Side-chain replacements in a minibinder against small ribosomal subunit protein uS8

The target was small ribosomal subunit protein uS8 from Rickettsia canadensis.

Target sequence: MSMTDNVADMLTRIRNAYKSKLINVSFPSSKIKTSILDVLQKEGYIKDYIITHKNNISYTEVALKYSVNGDASICEIHRVSKPGKRVYSAIKDLKGYYNNMGIYILSTPYGVMSDREAHIKNVGGEVICKVF

Starting binder sequence: SKKQEKQIKELRKIIKEQADNLPKKERKKFEKKARRKMKRLPPKLQKNPEAIVDIMFKALRELQRLNQ

In silico complex, binder last:
């Protein structure tokens, strides 16, 4: 039943940090996490991130983004493909999330990217998460 | 808020640890520049948690460059 899912853990920490109106959030680094964060930053869902080291362990610090009204830049963020229940999609089968106001983040042979970039490159892949 | 103040304190600790890895002369130069950048902000932004964190992230990137 329960499986280790470090991506889901990161998404939950970001979601909870926004709910608590925190200015940043920290978690252990990994390449898949930073690849997802690159997409989130490019799409305007977080302000920045940086990798730090303490006691030979890499941590990622994420600067959260809020509107002038104080509203979180992420309204919803959900894990889609999970260990034990992977989800793959051709890009043509992937409908716009939240009437095209949100995005899907995919792992493709050409890297981790949004569904918008995946459409431009005409590639499909594993659907990691969806964000609005 | 108190949670945001705690987060800023934790980031400041990380910055101090990385600055301590610099030779003493470079560390003092870095710290002087960091104080100037904070002081150049409009007074209202000097107390704004998001603006403080933005500066702190820039400081961390600078320290990582200097420690290479």
């Amino acid at each position: 039943m329960s499986m280790t899912d470090n991506v889901a853990d990161m998404l939950t920490r970001i979601r909870n940090a926004y709910k608590s109106k925190l200015i940043n959030v920290s978690f252990p680094s990994s390449k898949i996490k930073t690849s997802i964060l690159d997409v989130l930053q490019k799409e305007g869902y977080i302000k920045d991130y940086i990798i730090t080291h303490k006691n030979n362990i890499s941590y990622t610090e994420v600067a959260l983004k809020y509107s002038v009204n104080g509203d979180a830049s992420i309204c919803e963020i959900h894990r889609v493909s999970k260990p034990g229940k992977r989800v793959y999609s051709a890009i043509k089968d992937l409908k716009g999330y939240y009437n095209n106001m949100g995005i899907y983040i995919l792992s493709t042979p050409y890297g981790v990217m949004s569904d918008r970039e995946a459409h431009i490159k005409n590639v499909g892949g594993e659907v990691i998460c969806k964000v609005f | 808020s108190k949670k945001q103040e705690k987060q800023i304190k934790e980031l400041r600790k990380i910055i101090k640890e990385q600055a301590d890895n610099l030779p003493k002369k470079e560390r003092k130069k870095f710290e002087k520049k960091a104080r100037r950048k904070m002081k150049r902000l409009p007074p209202k932004l000097q107390k704004n948690p998001e603006a403080i964190v933005d500066i702190m992230f820039k400081a961390l990137r600078e320290l990582q460059r200097l420690n290479q």

All structures and binding effects described here were predicted by computation, and none was measured.

(1) The first candidate made I8L, L11H and Q18L in helix 1 of the starting binder, which served as the reference. Ile8 had packed against target Ile23, while Leu11 had grazed target Asn24 and Glu61, and Gln18 target Thr52 and His53. Predicted binding was greatly reduced. No reliable binding arrangement emerged, and the loss could not be assigned to one replacement.

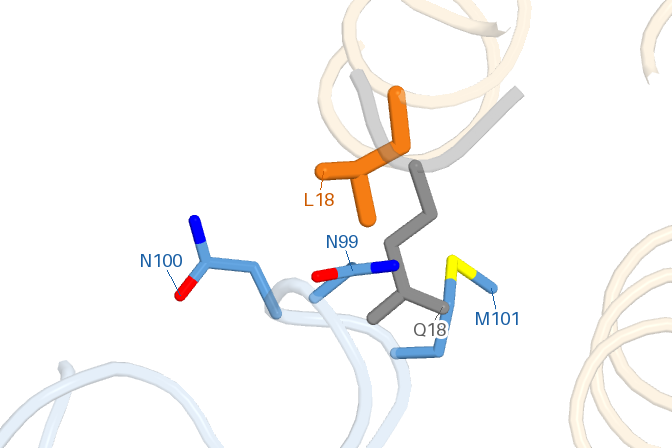
Q18L with target Asn99, Asn100 and Met101, the reference overlaid on the candidate's pose (old side chain gray, new orange, target residues blue). These views use one predicted model apiece and draw its polar contacts as dashes; the discussion ignores those that don't recur across predictions.

(2) Q4W in helix 1 was combined with F57V and R61H in helix 4. Gln4 had contacted target Lys21 and Ile23. Phe57 had covered target strand residues Asp48 to Ile50 and Glu61 to Ala63, and Arg61 had formed a salt bridge with target Asp48 and contacted neighboring Tyr49 and Ile50. The replacements sharply reduced predicted binding. The binder's placement became uncertain, plausibly because valine covers less surface and histidine lacks arginine's reach and dependable charge.

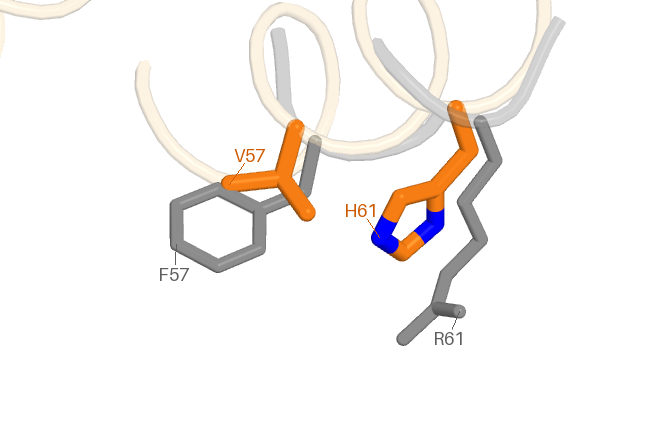
F57V and R61H, with the reference overlaid on the candidate's pose.

(3) Q18Y, E50M and F57R replaced the lightly engaged Gln18, the Glu50 that paired with target Lys47, and the Phe57 lying across the target's strands. Predicted binding was much reduced, with no dependable model of the complex. Arginine may have been a poor substitute for a ring resting partly on nonpolar side chains.

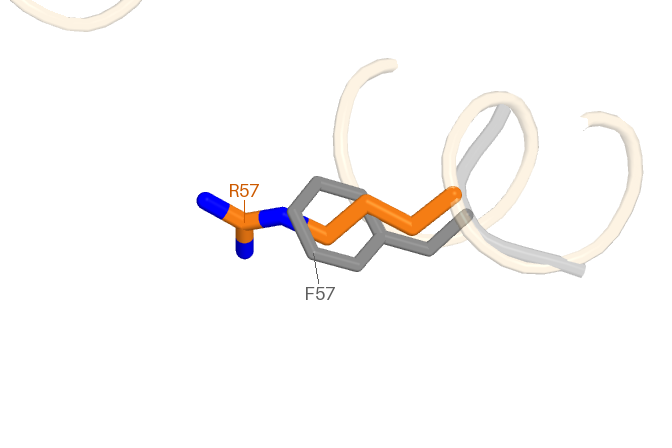
F57R, with the reference superimposed on the candidate.

(4) This candidate carried Q7S, E50V and F57Y. Besides the Glu50 salt bridge and Phe57 packing, it altered helix 1 at Gln7, which had lain along target Leu22 to Asn24 and hydrogen-bonded to Ile23 and Asn24. A large reduction in predicted binding followed, and the contacts could not be defined. Serine may have been too short for those bonds, or tyrosine's hydroxyl hard to accommodate.

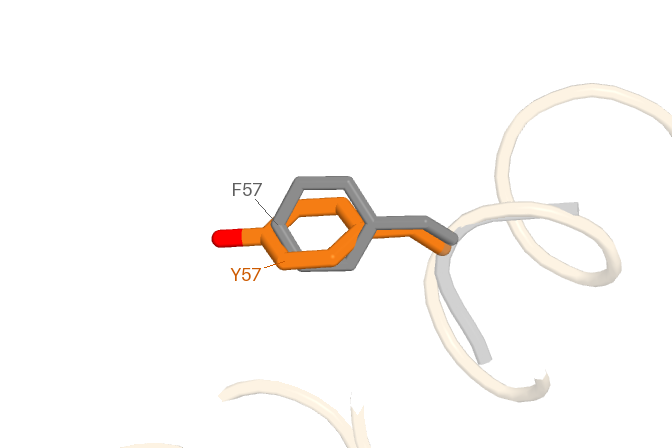
F57Y, with the reference overlaid on the candidate's pose.

(5) Q4Y, F57I and L60Q changed Gln4, which had hydrogen-bonded to the backbone of target Lys21, and two helix 4 residues that had packed against target Ile50. Predicted binding was strongly reduced. The binder could not be placed reliably, possibly because a smaller side chain at 57 and a polar one at 60 gave target Ile50 less nonpolar cover.

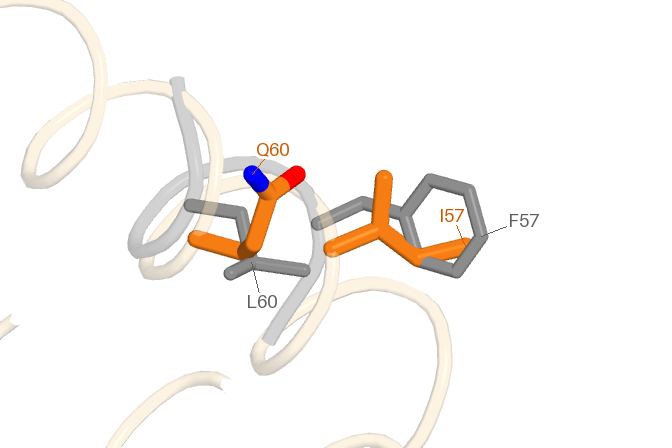
F57I and L60Q, with the reference superimposed on the candidate.

(6) L11H was tested alone, at a binder position that had only brushed target Asn24 and Glu61. Predicted binding was reduced, though less severely than in candidate 1. No trustworthy pose resulted. Leucine's slight contacts did not explain the loss, but the position appeared to prefer a nonpolar side chain.

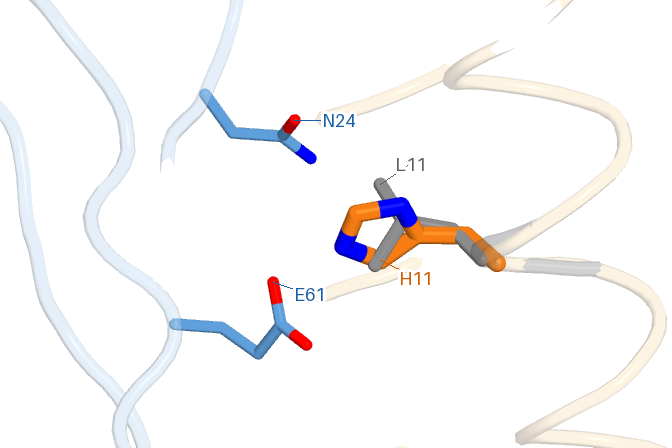
L11H with target Asn24 and Glu61.

(7) E50Y, L60K and R61L all lay in binder helix 4. Glu50 and Arg61 had formed salt bridges with target Lys47 and Asp48, respectively, and Leu60 had rested on target Ile50. Predicted binding was greatly reduced. The binding geometry was unresolved although Phe57 remained, suggesting that the ring needed support from nearby packing or charge pairs.

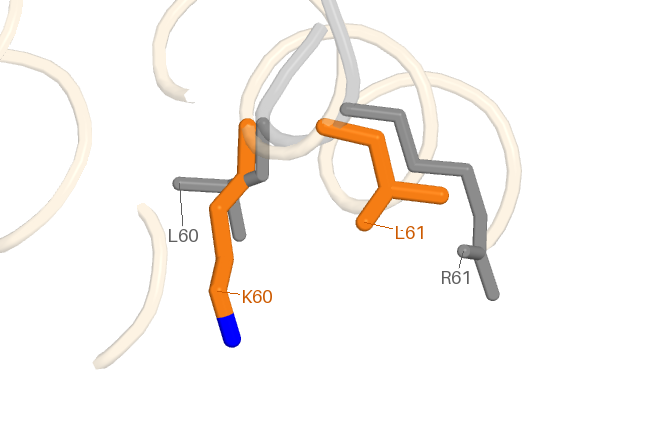
R61L and L60K, with the reference overlaid on the candidate's pose.

(8) The starting design next received I8V, K29A and L60M. Ile8 had packed against target Ile23 and Leu60 against target Ile50, whereas Lys29 in helix 2 had made no lasting target contact. Predicted binding improved, and this candidate became the reference. Val8 only grazed target Ile23, Ala29 stayed out of contact, and Met60 kept the packing on target Ile50. Flexible methionine may have fitted that surface better, but its contribution was not isolated.

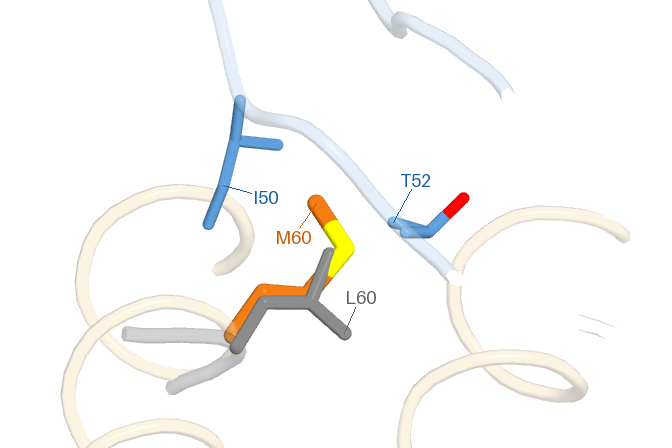
L60M with target Ile50 and Thr52.

(9) L11F was combined with P42S in a binder loop and L45E in helix 3. Leu11 had lightly touched target Asn24 and Glu61, and the other two had no persistent target contacts. The set greatly reduced predicted binding. Phe11 packed against target Ile50 and Glu61, while binder Gln64 lost its packing on target Ile50. Binder Gln18 and Glu50 gained polar contacts, but binder Lys13 approached the like-charged target Lys54. That repulsion, or a fold disturbed by losing Pro42 and Leu45, may have outweighed the gains.

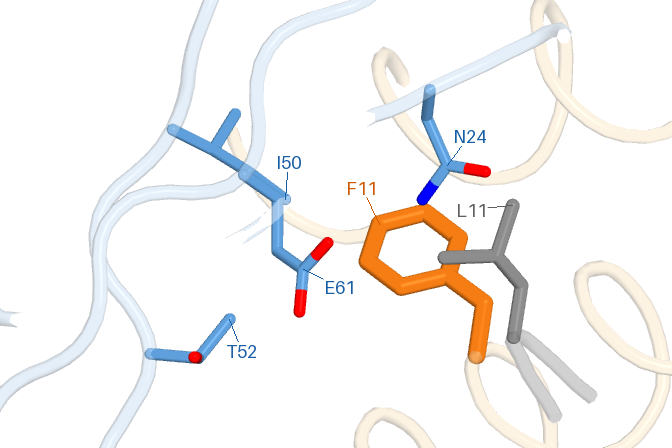
L11F with target Asn24, Ile50, Thr52 and Glu61.

(10) The single replacement E50I changed a helix 4 glutamate that, in the current reference, only skimmed target Ile23, Lys47 and Tyr66. Predicted binding was greatly improved, making this the new reference. Binder Ile50 packed against target Tyr66. The likely benefit was the exchange of a poorly paired charge for a nonpolar side chain beside an aromatic ring.

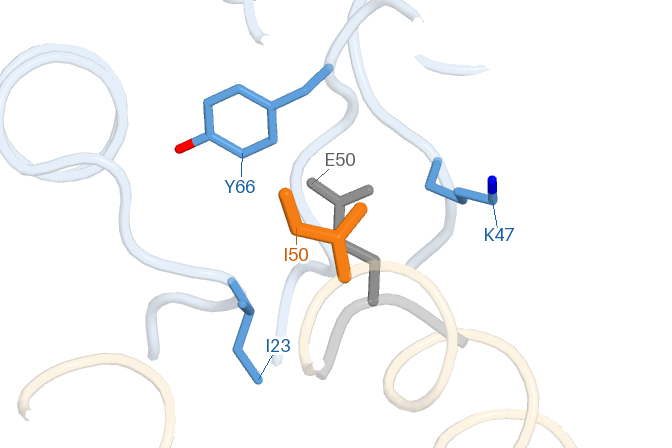
E50I with target Ile23, Lys47 and Tyr66.

(11) Q4R, L45E and M60L were made together. Gln4 had bonded to the backbone of target Lys21 and packed against target Ile23, Leu45 had no stable target contact, and Met60 had rested on target Ile50. Predicted binding was essentially unchanged, so the reference was kept. Arg4 and Glu45 did not engage the target, and Leu60 maintained the packing. Binder Leu11, Ile14 and Gln18 gained packing on target Ile23, Glu61 and Thr52, respectively, perhaps offsetting contacts lost at binder positions 3, 4 and 7.

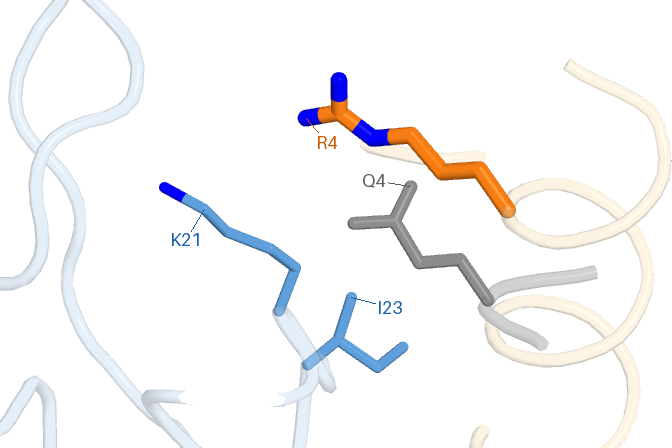
Q4R with target Lys21 and Ile23.

(12) Q4R was next joined by L11F and F30Y. In the reference, Gln4 had contacted target Lys21 and Ile23, Leu11 had packed against target Asn24, and Phe30 in helix 2 had no regular target partner. Predicted binding improved, and all three replacements were carried forward. Phe11 spanned target Ile23, Asn24 and Ala63, while Arg4 and Tyr30 made no lasting contact. Binder Ile14 gained packing on target Glu61, and binder Gln18 engaged target Thr52 and the His53 backbone. Binder Lys3, Ile50 and Val53 lost packing, including that on target Tyr66. The larger ring at 11 plausibly helped, though it was never tested alone and had sat differently in candidate 9.

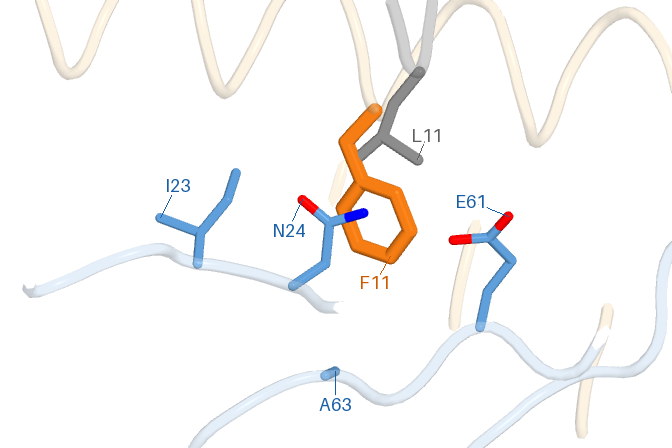
L11F with target Ile23, Asn24, Glu61 and Ala63.

(13) V8I, F11L and M60L restored three starting residues. Val8 had packed against target Ile23, Phe11 against target Ile23, Asn24 and Ala63, and Met60 against target Ile50. Predicted binding was sharply reduced. Leu11 did not reach target Ala63, and Ile8 and Leu60 made only glancing contacts. Salt bridges from binder Asp54 and Arg65 to target Lys47 and Asp48 also disappeared. Because M60L had been tolerated within candidate 11, the helix 1 changes seemed the likelier cause, although the backgrounds differed.

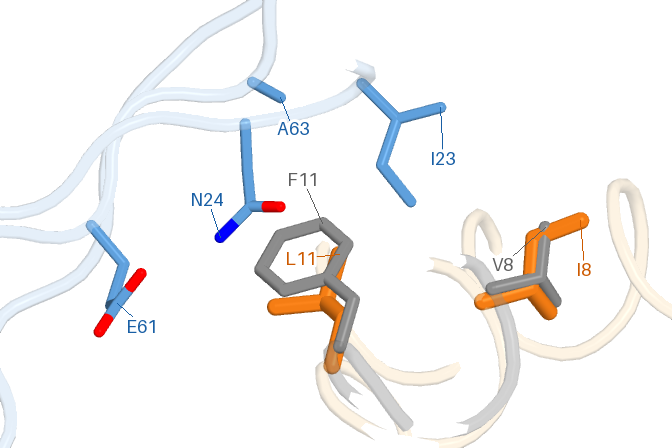
F11L and V8I with target Ile23, Asn24, Glu61 and Ala63.

(14) F11Q, Q18Y and Q68M altered binder helix 1 and the chain's end. Phe11 had covered target Ile23, Asn24 and Ala63, Gln18 had contacted target Thr52 and His53, and Gln68 had no consistent partner. The result was a large reduction in predicted binding, with no reliable pose. A polar residue at 11 may again have been unsuitable, and tyrosine may not have reproduced Gln18's hydrogen bond.

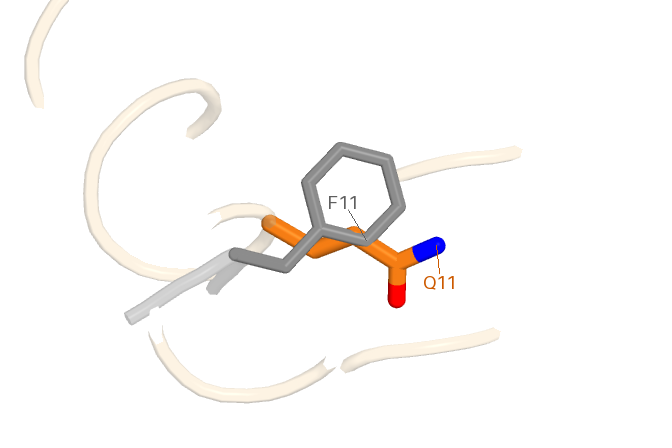
F11Q, with the reference superimposed on the candidate.

(15) Q7Y, I14N and R61V involved both contacting helices. Gln7 had packed against target Leu22 and Ile23 and bonded to the latter's backbone, and Ile14 had rested on target Glu61. Arg61 had paired with target Asp38 and Asp48 and hydrogen-bonded to target Tyr49. Predicted binding was strongly reduced. Tyr7 retained only target Leu22, Asn14 hydrogen-bonded to target Glu61, and Val61 packed against target Asp48 and Ile50. The new bond probably could not compensate for the polar interactions lost at 7 and 61.

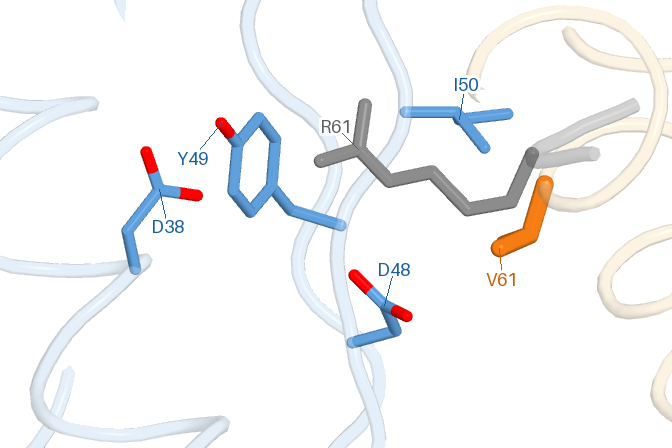
R61V with target Asp38, Asp48, Tyr49 and Ile50.

Candidate 12 was the best design overall, with predicted binding greatly improved over the start and a confidently modelled interface. It carried Q4R, I8V, L11F, K29A, F30Y, E50I and L60M.

Final binder sequence: SKKREKQVKEFRKIIKEQADNLPKKERKAYEKKARRKMKRLPPKLQKNPIAIVDIMFKAMRELQRLNQ

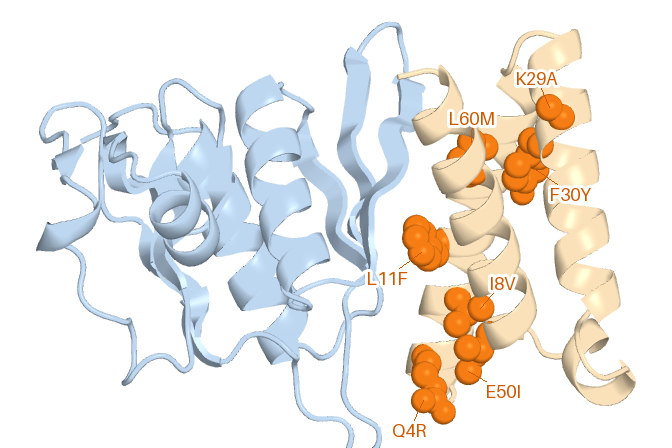
The final complex, with the target pale blue, the binder pale orange and side chains differing from the start as orange spheres.

The predictions favored nonpolar cover of target Ile23, Ile50 and Ala63, supplied by Val8 and Phe11 in binder helix 1 and Phe57 and Met60 in helix 4, with binder Ile14 resting on target Glu61. Around this packing, binder Gln7, Gln18 and Gln64 hydrogen-bonded to the target backbone. Complementary charges completed the interface: binder Asp54 faced target Lys47, binder Arg61 faced target Asp38 and Asp48, and binder Arg65 also reached Asp48. Isoleucine in place of a weakly engaged glutamate at binder position 50 was the only gain traced to a single replacement, although its contact with target Tyr66 did not persist.

The predictions disfavored the polar side chains tried at binder positions 11 and 60, and every candidate that replaced Gln7, Gln18, Phe57 or Arg61. Apart from L11H, these cautions rested on combined replacements, so they identified residues worth preserving without showing that each was essential.